Designing a minibinder against a PemK family protein

The target is a PemK family protein from the archaeal family Natrialbaceae, and the chain shown may be just one domain of it.

Target sequence: MASDLERCDVCYGDDPFKGADYSRPWVLISNESQPFQGDQYIALALTTRTWHDGFVRIPDDAWVEGGTPKSSSIVPWSVETIDANDIEFRQGRLETALVDETVATLTEYVS

Starting binder, 72 residues: NSARAEEDLRIMARVLERLRRRIEREGGSAEARRRYEEAVKKYEELARRVRRGEVLEMSVSFEILEILMPDF

This is the structural model for those sequences.
């Protein structure tokens, strides 16, 4: 079980929309105030697609640890609740400032 | 470095075993089975190179994940 995951970690986990054959990177955005944090997480998907104006590009120096094989972006509207049991491992960690910026972008869509 | 490569191999072994079991239990597309088989071959190649003490230029996990999920 992937224990001690926290906000800003990027995790390899199941994609509920692509079926059992696919896992992908997710950035965790929920904090310790979320009910059941640790058993489940609120997350946003990463994508290798670029050039969409709405995507938040991840510069190489925003990775505190780890990364993805190809350059990627965060999709700020791809909100999912992810069960801890569906996370296979932590791929890395992003800088807090980038995650905060992404959450601010998400908030513009829902507030 | 060698410690990081060994840890990546352990992690990727778990990833590949979970995928193997899922494919056996639920089936998988022809593409998913092909990617799985290709990833296993890459894993075995990387494991032999690490056992020989070879210093790898790319992360073990990046090489295997690029086969399993080239785009996302």
């Amino acid at each position: 079980m992937a224990s001690d995951l926290e906000r800003c970690d990027v995790c390899y986990g199941d994609d509920p929309f692509k079926g059992a054959d696919y896992s992908r990177p997710w950035v965790l955005i929920s904090n310790e105030s979320q009910p059941f944090q640790g058993d489940q997480y609120i997350a946003l998907a990463l994508t290798t697609r670029t050039w969409h104006d709405g995507f938040v590009r991840i510069p190489d120096d925003a990775w505190v640890e780890g990364g993805t094989p190809k350059s990627s972006s965060i999709v700020p509207w791809s909100v999912e609740t992810i069960d801890a049991n569906d996370i296979e491992f932590r791929q890395g960690r992003l800088e807090t400032a980038l995650v905060d910026e992404t959450v601010a972008t998400l908030t513009e869509y829902v507030s | 470095n060698s410690a990081r490569a060994e840890e990546d191999l352990r992690i990727m072994a778990r990833v590949l075993e979970r995928l193997r079991r899922r494919i056996e239990r639920e089936g998988g597309s022809a593409e998913a089975r092909r990617r799985y088989e290709e990833a296993v071959k890459k894993y075995e190649e990387l494991a032999r190179r690490v056992r020989r003490g070879e210093v790898l230029e790319m992360s073990v996990s990046f090489e295997i994940l690029e086969i399993l999920m080239p785009d996302f």

The site combines strands and loops. In the starting design, the binder's first helix lies against target Phe89 and reaches toward Asp14, Glu88 and Ala20. Its third helix meets target Tyr12 and the loop from Gly67 to Pro69, while its tail ends among target Arg24, Pro25 and Leu46 to Thr48.

All structures and binding outcomes here are predictions from modelled interfaces, and none is measured. Each variant makes one substitution in the binder and is compared with the template, meaning the best design so far.

1. With R22Q introduced, predicted affinity falls. Binder Arg22, in the first helix, forms a salt bridge with target Asp14, packs on Ala20 and hydrogen bonds to the Ala20 backbone. Glutamine can donate hydrogen bonds, but it is shorter and uncharged, so it probably cannot serve both partners. The variant has no reliably modelled placement, and the starting design remains the template.

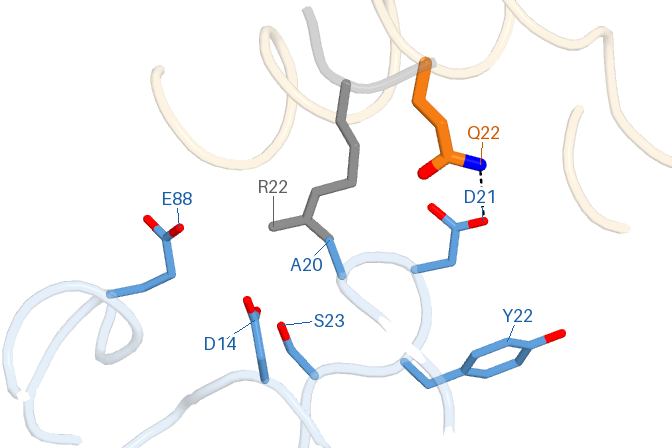
R22Q near target Asp14, Ala20 and Glu88, with the old side chain in gray, the new one in orange and target residues in blue. Each close-up shows one of several predicted models, with close polar atoms joined by dashes; the text goes by what most predictions agree on, which may be fewer bonds.

2. Swapping in R18E is expected to leave a much weaker binder. One helical turn before position 22, binder Arg18 forms salt bridges with target Asp14 and Glu88 and also rests against Glu88. Glutamate would bring a negative charge to these carboxylates, plausibly turning attraction into repulsion. No dependable bound structure emerges, and Arg18 stays.

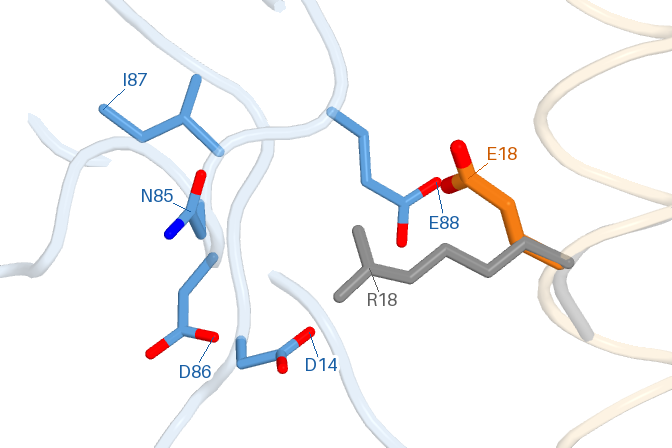
R18E laid onto the template's pose, near target Asp14, Asp86 and Glu88.

3. Per the model, binding after F72W moves neither up nor down. Phe72, the binder's last residue, packs on target Arg24, Pro25, Leu46, Thr47, Thr48, Thr68 and Ser72, with backbone hydrogen bonds involving Thr47 and Thr48. Tryptophan keeps most of this, extends to Pro69 and Lys70, and exchanges packing on target Ser72 for a hydrogen bond.

Elsewhere, binder Arg18 gains target Asn85 and Asp86, and binder Val15 gains Glu88, while binder Asp71 loses its hydrogen bond to Thr48. The pocket seems to accept a larger ring without rewarding it, so the template is unchanged.

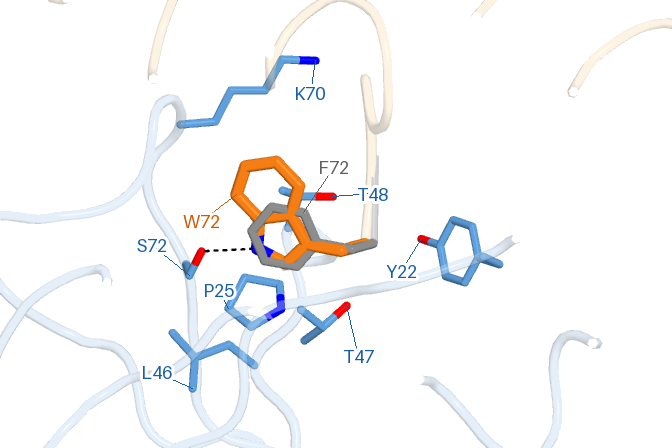
F72W among target Pro25, Leu46, Thr47, Thr48, Lys70 and Ser72.

4. With R18F introduced, computed affinity drops sharply, and the binder's placement becomes uncertain. Phenylalanine offers bulk, but neither the charge nor the hydrogen bond donors with which arginine engages target Asp14 and Glu88. A nonpolar ring is probably a poor neighbour for carboxylates that need water or a polar partner. The substitution is set aside.

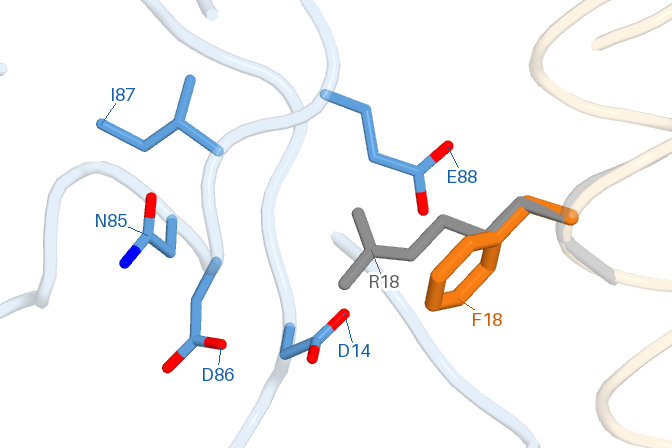
R18F laid onto the template's pose, beside target Asp14, Asp86 and Glu88.

5. Swapping in F72Y gives a stronger predicted binder. Tyrosine preserves the packing on target Arg24, Pro25 and Leu46 to Thr48, along with the backbone hydrogen bonds. It gives up packing on Thr68 and Ser72 but hydrogen bonds to target Ser72, while binder Asp71 loses its bond to Thr48.

Tryptophan also bonds to Ser72 and brings no gain, so that bond cannot be the whole explanation. Tyrosine may supply it with a ring better sized for the pocket. This variant becomes the template.

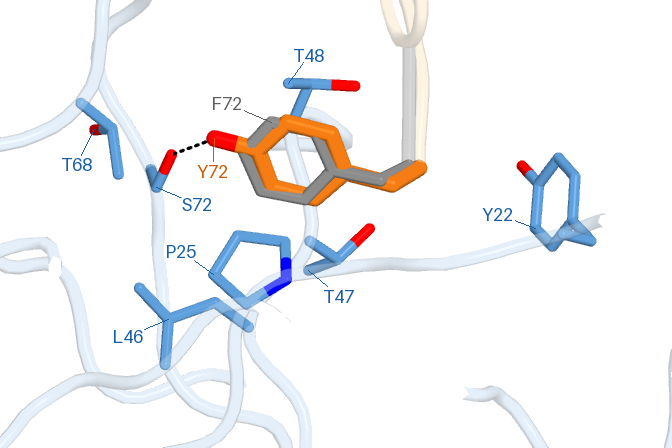
F72Y among target Pro25, Leu46, Thr47, Thr48, Thr68 and Ser72.

6. Modelled binding after E26S stays about level with the template. Binder Glu26, in the first helix, sits near the like charge of target Asp21, whereas serine is neutral and hardly reaches it. Binder Arg18 gains a salt bridge with Asp86, and binder Arg22 stops packing on Ala20. Either the repulsion is mild or these shifts cancel the benefit of removing it. Glu26 is retained.

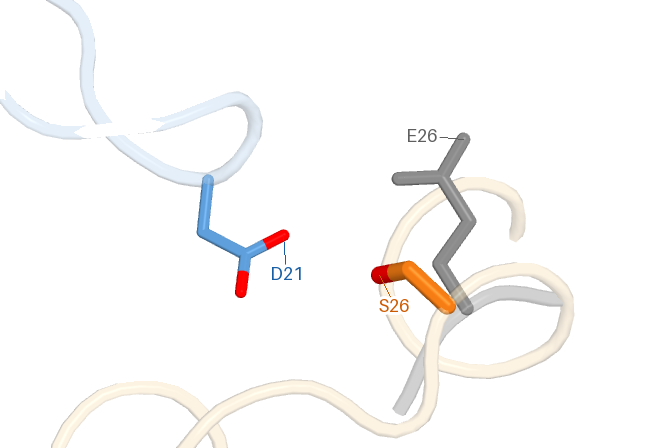
E26S beside target Asp21.

7. With P70N introduced, predicted affinity declines. The backbone of Pro70, in the binder's tail, hydrogen bonds to target Lys70, but asparagine only grazes that residue. New packing between binder Ser61 and target Phe89 does not make up the difference. Because proline restricts backbone rotation, it may hold the tail in a shape suited to the bond. The template keeps it.

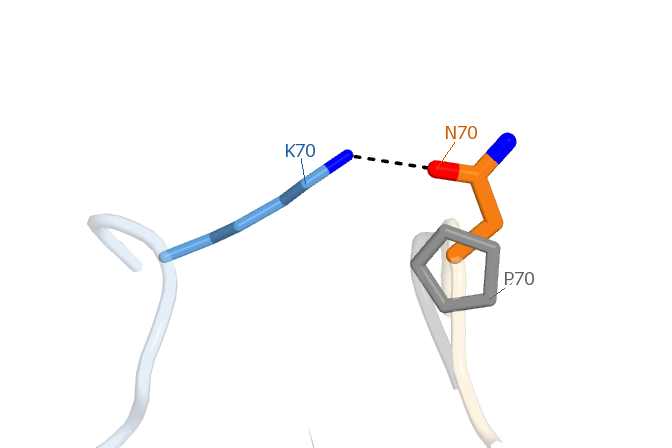
P70N beside target Lys70.

8. Swapping in Y72D is predicted to weaken the binder greatly. Aspartate removes the ring that lies against target Arg24, Pro25 and Leu46 to Thr48, and no trustworthy complex is obtained. Although Arg24 might look like a partner for an acid, a short, charged side chain probably leaves the pocket unfilled and is costly to bury. Tyr72 stays.

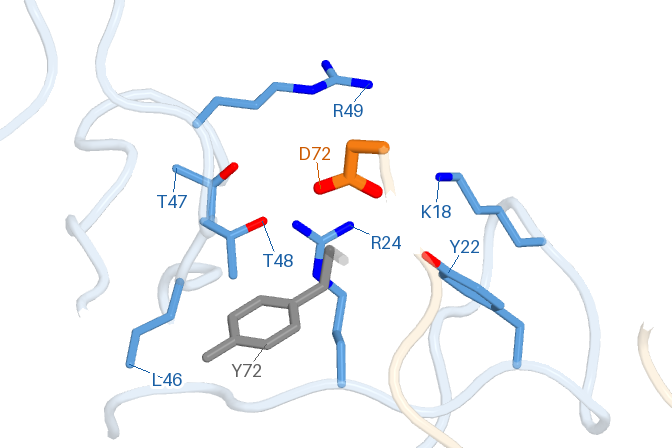
Y72D laid onto the template's pose, near target Arg24, Leu46, Thr47 and Thr48.

9. Per the model, binding after Y72Q moves steeply downward, again without a well-defined placement. Glutamine is neutral and could in principle hydrogen bond to target Ser72, but it lacks the broad face that tyrosine presents to Pro25 and Leu46. This suggests that aspartate's charge is not the only difficulty at this position. The template is unchanged.

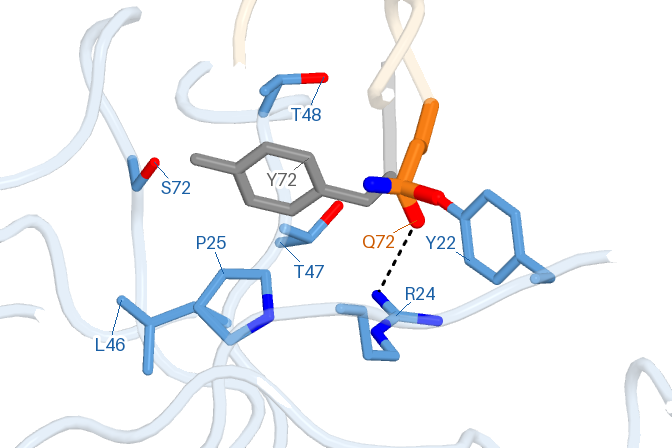
Y72Q among target Arg24, Pro25, Leu46, Thr48 and Ser72.

10. With R18Q introduced, expected affinity falls. The salt bridges to target Asp14 and Glu88 disappear, and glutamine merely brushes Glu88. Farther along the helix, binder Arg22 loses its hydrogen bond to the Ala20 backbone, and binder Glu26 no longer sits close to Asp21. Polarity without positive charge appears insufficient here, so Arg18 is kept.

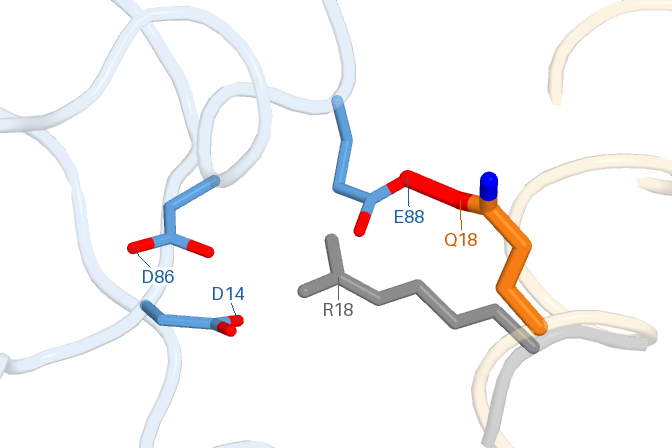
R18Q facing target Asp14, Asp86 and Glu88.

11. Swapping in D71E leaves an equally good binder in the prediction. Asp71, in the binder's tail, forms a salt bridge with target Lys70. The longer glutamate instead makes a backbone hydrogen bond with target Tyr22, and the close approach of binder Glu26 to Asp21 also disappears. This particular salt bridge seems replaceable, but with no gain the template keeps Asp71.

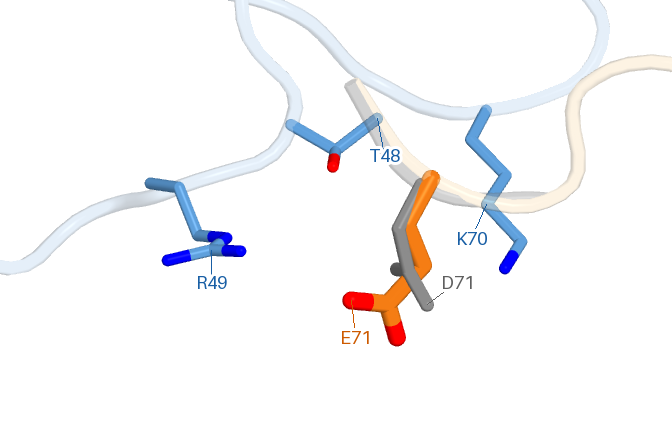
D71E near target Thr48, Arg49 and Lys70.

12. Computed binding after R18P moves downward. Proline makes no lasting contact with the target, leaving Asp14 and Glu88 without their Arg18 partner. As with glutamine, binder Arg22 loses its bond to Ala20 and binder Glu26 shifts from Asp21. Proline may also disturb the helix, although lost positive charge is what all the replacements here share. The contacts do not explain why it costs less than phenylalanine, and it is not adopted.

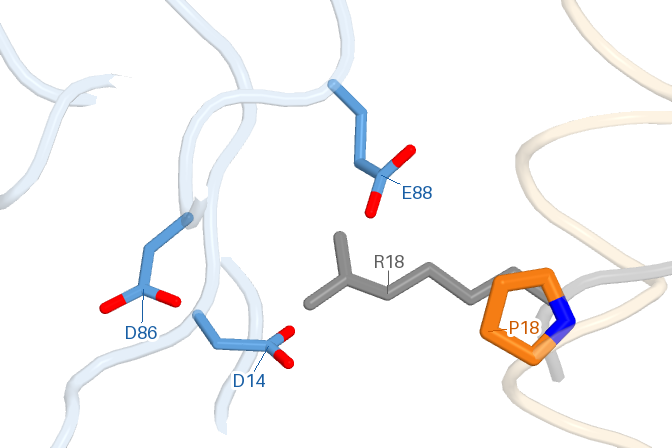
R18P facing target Asp14, Asp86 and Glu88.

13. With Y72M introduced, predicted affinity falls a long way, and the model cannot place the binder with confidence. Methionine is hydrophobic, but its flexible chain is unlike the flat ring that rests on target Pro25, Leu46 and their neighbours. Taken with the other variants at this position, the result suggests that the pocket needs an aromatic shape. Tyr72 remains.

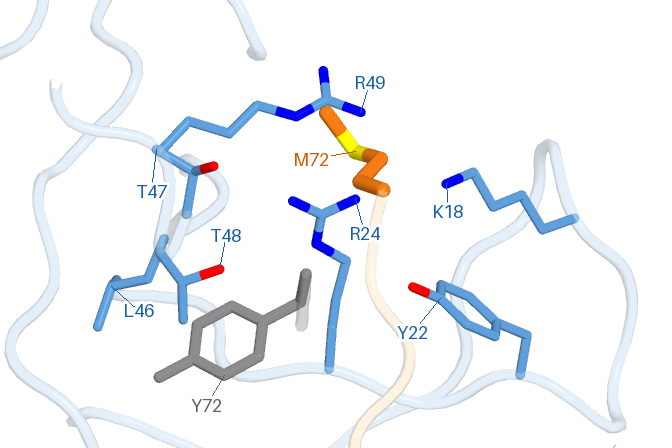
Y72M laid onto the template's pose, near target Arg24, Leu46, Thr47 and Thr48.

14. Swapping in L68W is expected to make the binder far weaker. Binder Leu68, in the third helix, has only glancing contact with target Tyr12, so a larger side chain might seem to have room. Yet the variant yields no reliable complex. Tryptophan may crowd the interface or disturb the binder's own packing, though the contacts cannot settle the cause. Leu68 is retained.

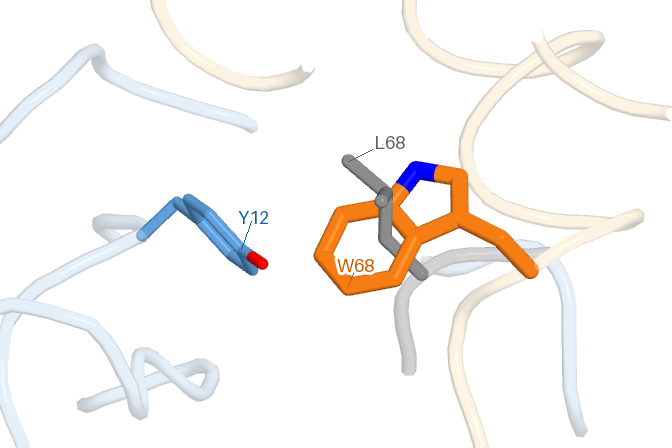
L68W beside target Tyr12.

15. Per the model, binding after F62V decreases. Binder Phe62, in the third helix, lies across target Gly67, Thr68 and Pro69, whereas valine reaches only Pro69. Glycine leaves the backbone exposed, and this stretch of loop probably suits a broad ring better than a short, branched side chain. The template keeps Phe62.

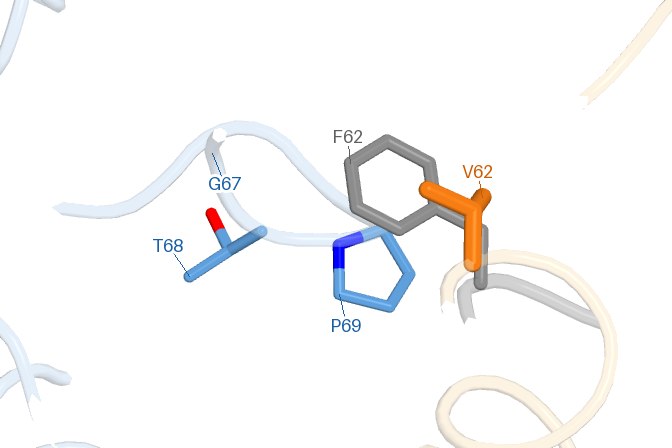
F62V against target Gly67, Thr68 and Pro69.

16. With M69N introduced, predicted affinity rises markedly. Binder Met69, at the start of the tail, packs on target Tyr12 and Pro25. Asparagine gives up that packing and hydrogen bonds to the backbone of target Ser23. Elsewhere, binder Glu66 gains packing and a salt bridge with target Lys70, binder Arg18 adds a salt bridge with Asp86, and binder Glu26 is no longer close to Asp21.

The short amide may secure the tail and let neighbouring contacts settle. The Asp86 bridge also appears in variants with no gain, so it is unlikely to explain this result alone. This variant becomes the template.

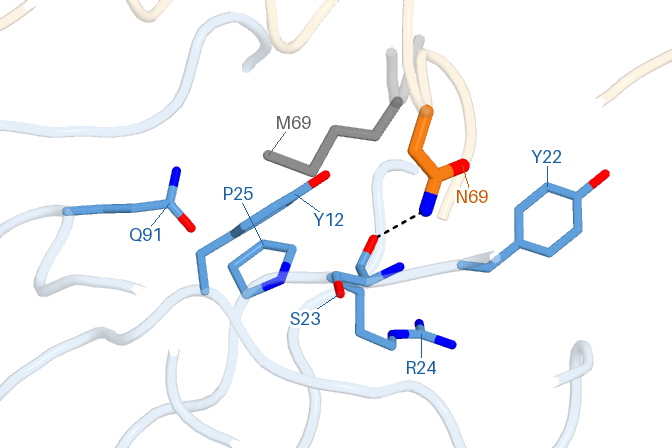
M69N among target Tyr12, Ser23, Arg24 and Pro25.

The best design overall carries F72Y and M69N. It is predicted to bind far better than the starting design, and its interface is modelled with confidence.

Final sequence: NSARAEEDLRIMARVLERLRRRIEREGGSAEARRRYEEAVKKYEELARRVRRGEVLEMSVSFEILEILNPDY

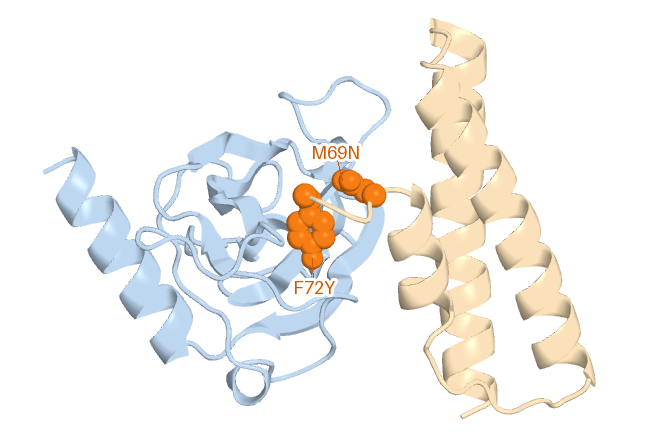
The final complex, with the target in pale blue, the binder in pale orange and the side chains changed by M69N and F72Y as orange spheres.

For this target, the predictions favor arginines at binder positions 18 and 22, facing the acidic patch around target Asp14. They favor an aromatic ring at binder position 72 for the pocket by target Pro25 and Leu46, with tyrosine the best of those tried. Binder Asn69 suits the target's Ser23 backbone, Pro70 supports the bond to target Lys70, and Phe62 covers the Gly67 to Pro69 loop. Binder Ile11, Met12, Val15 and Leu65 supply nonpolar packing on target Phe89, though their importance is untested.

Binder positions 26 and 71 tolerate the substitutions tried. The predictions argue against removing either arginine's charge, placing a nonaromatic residue at 72, shrinking Phe62, replacing Pro70 with asparagine or enlarging Leu68 to tryptophan.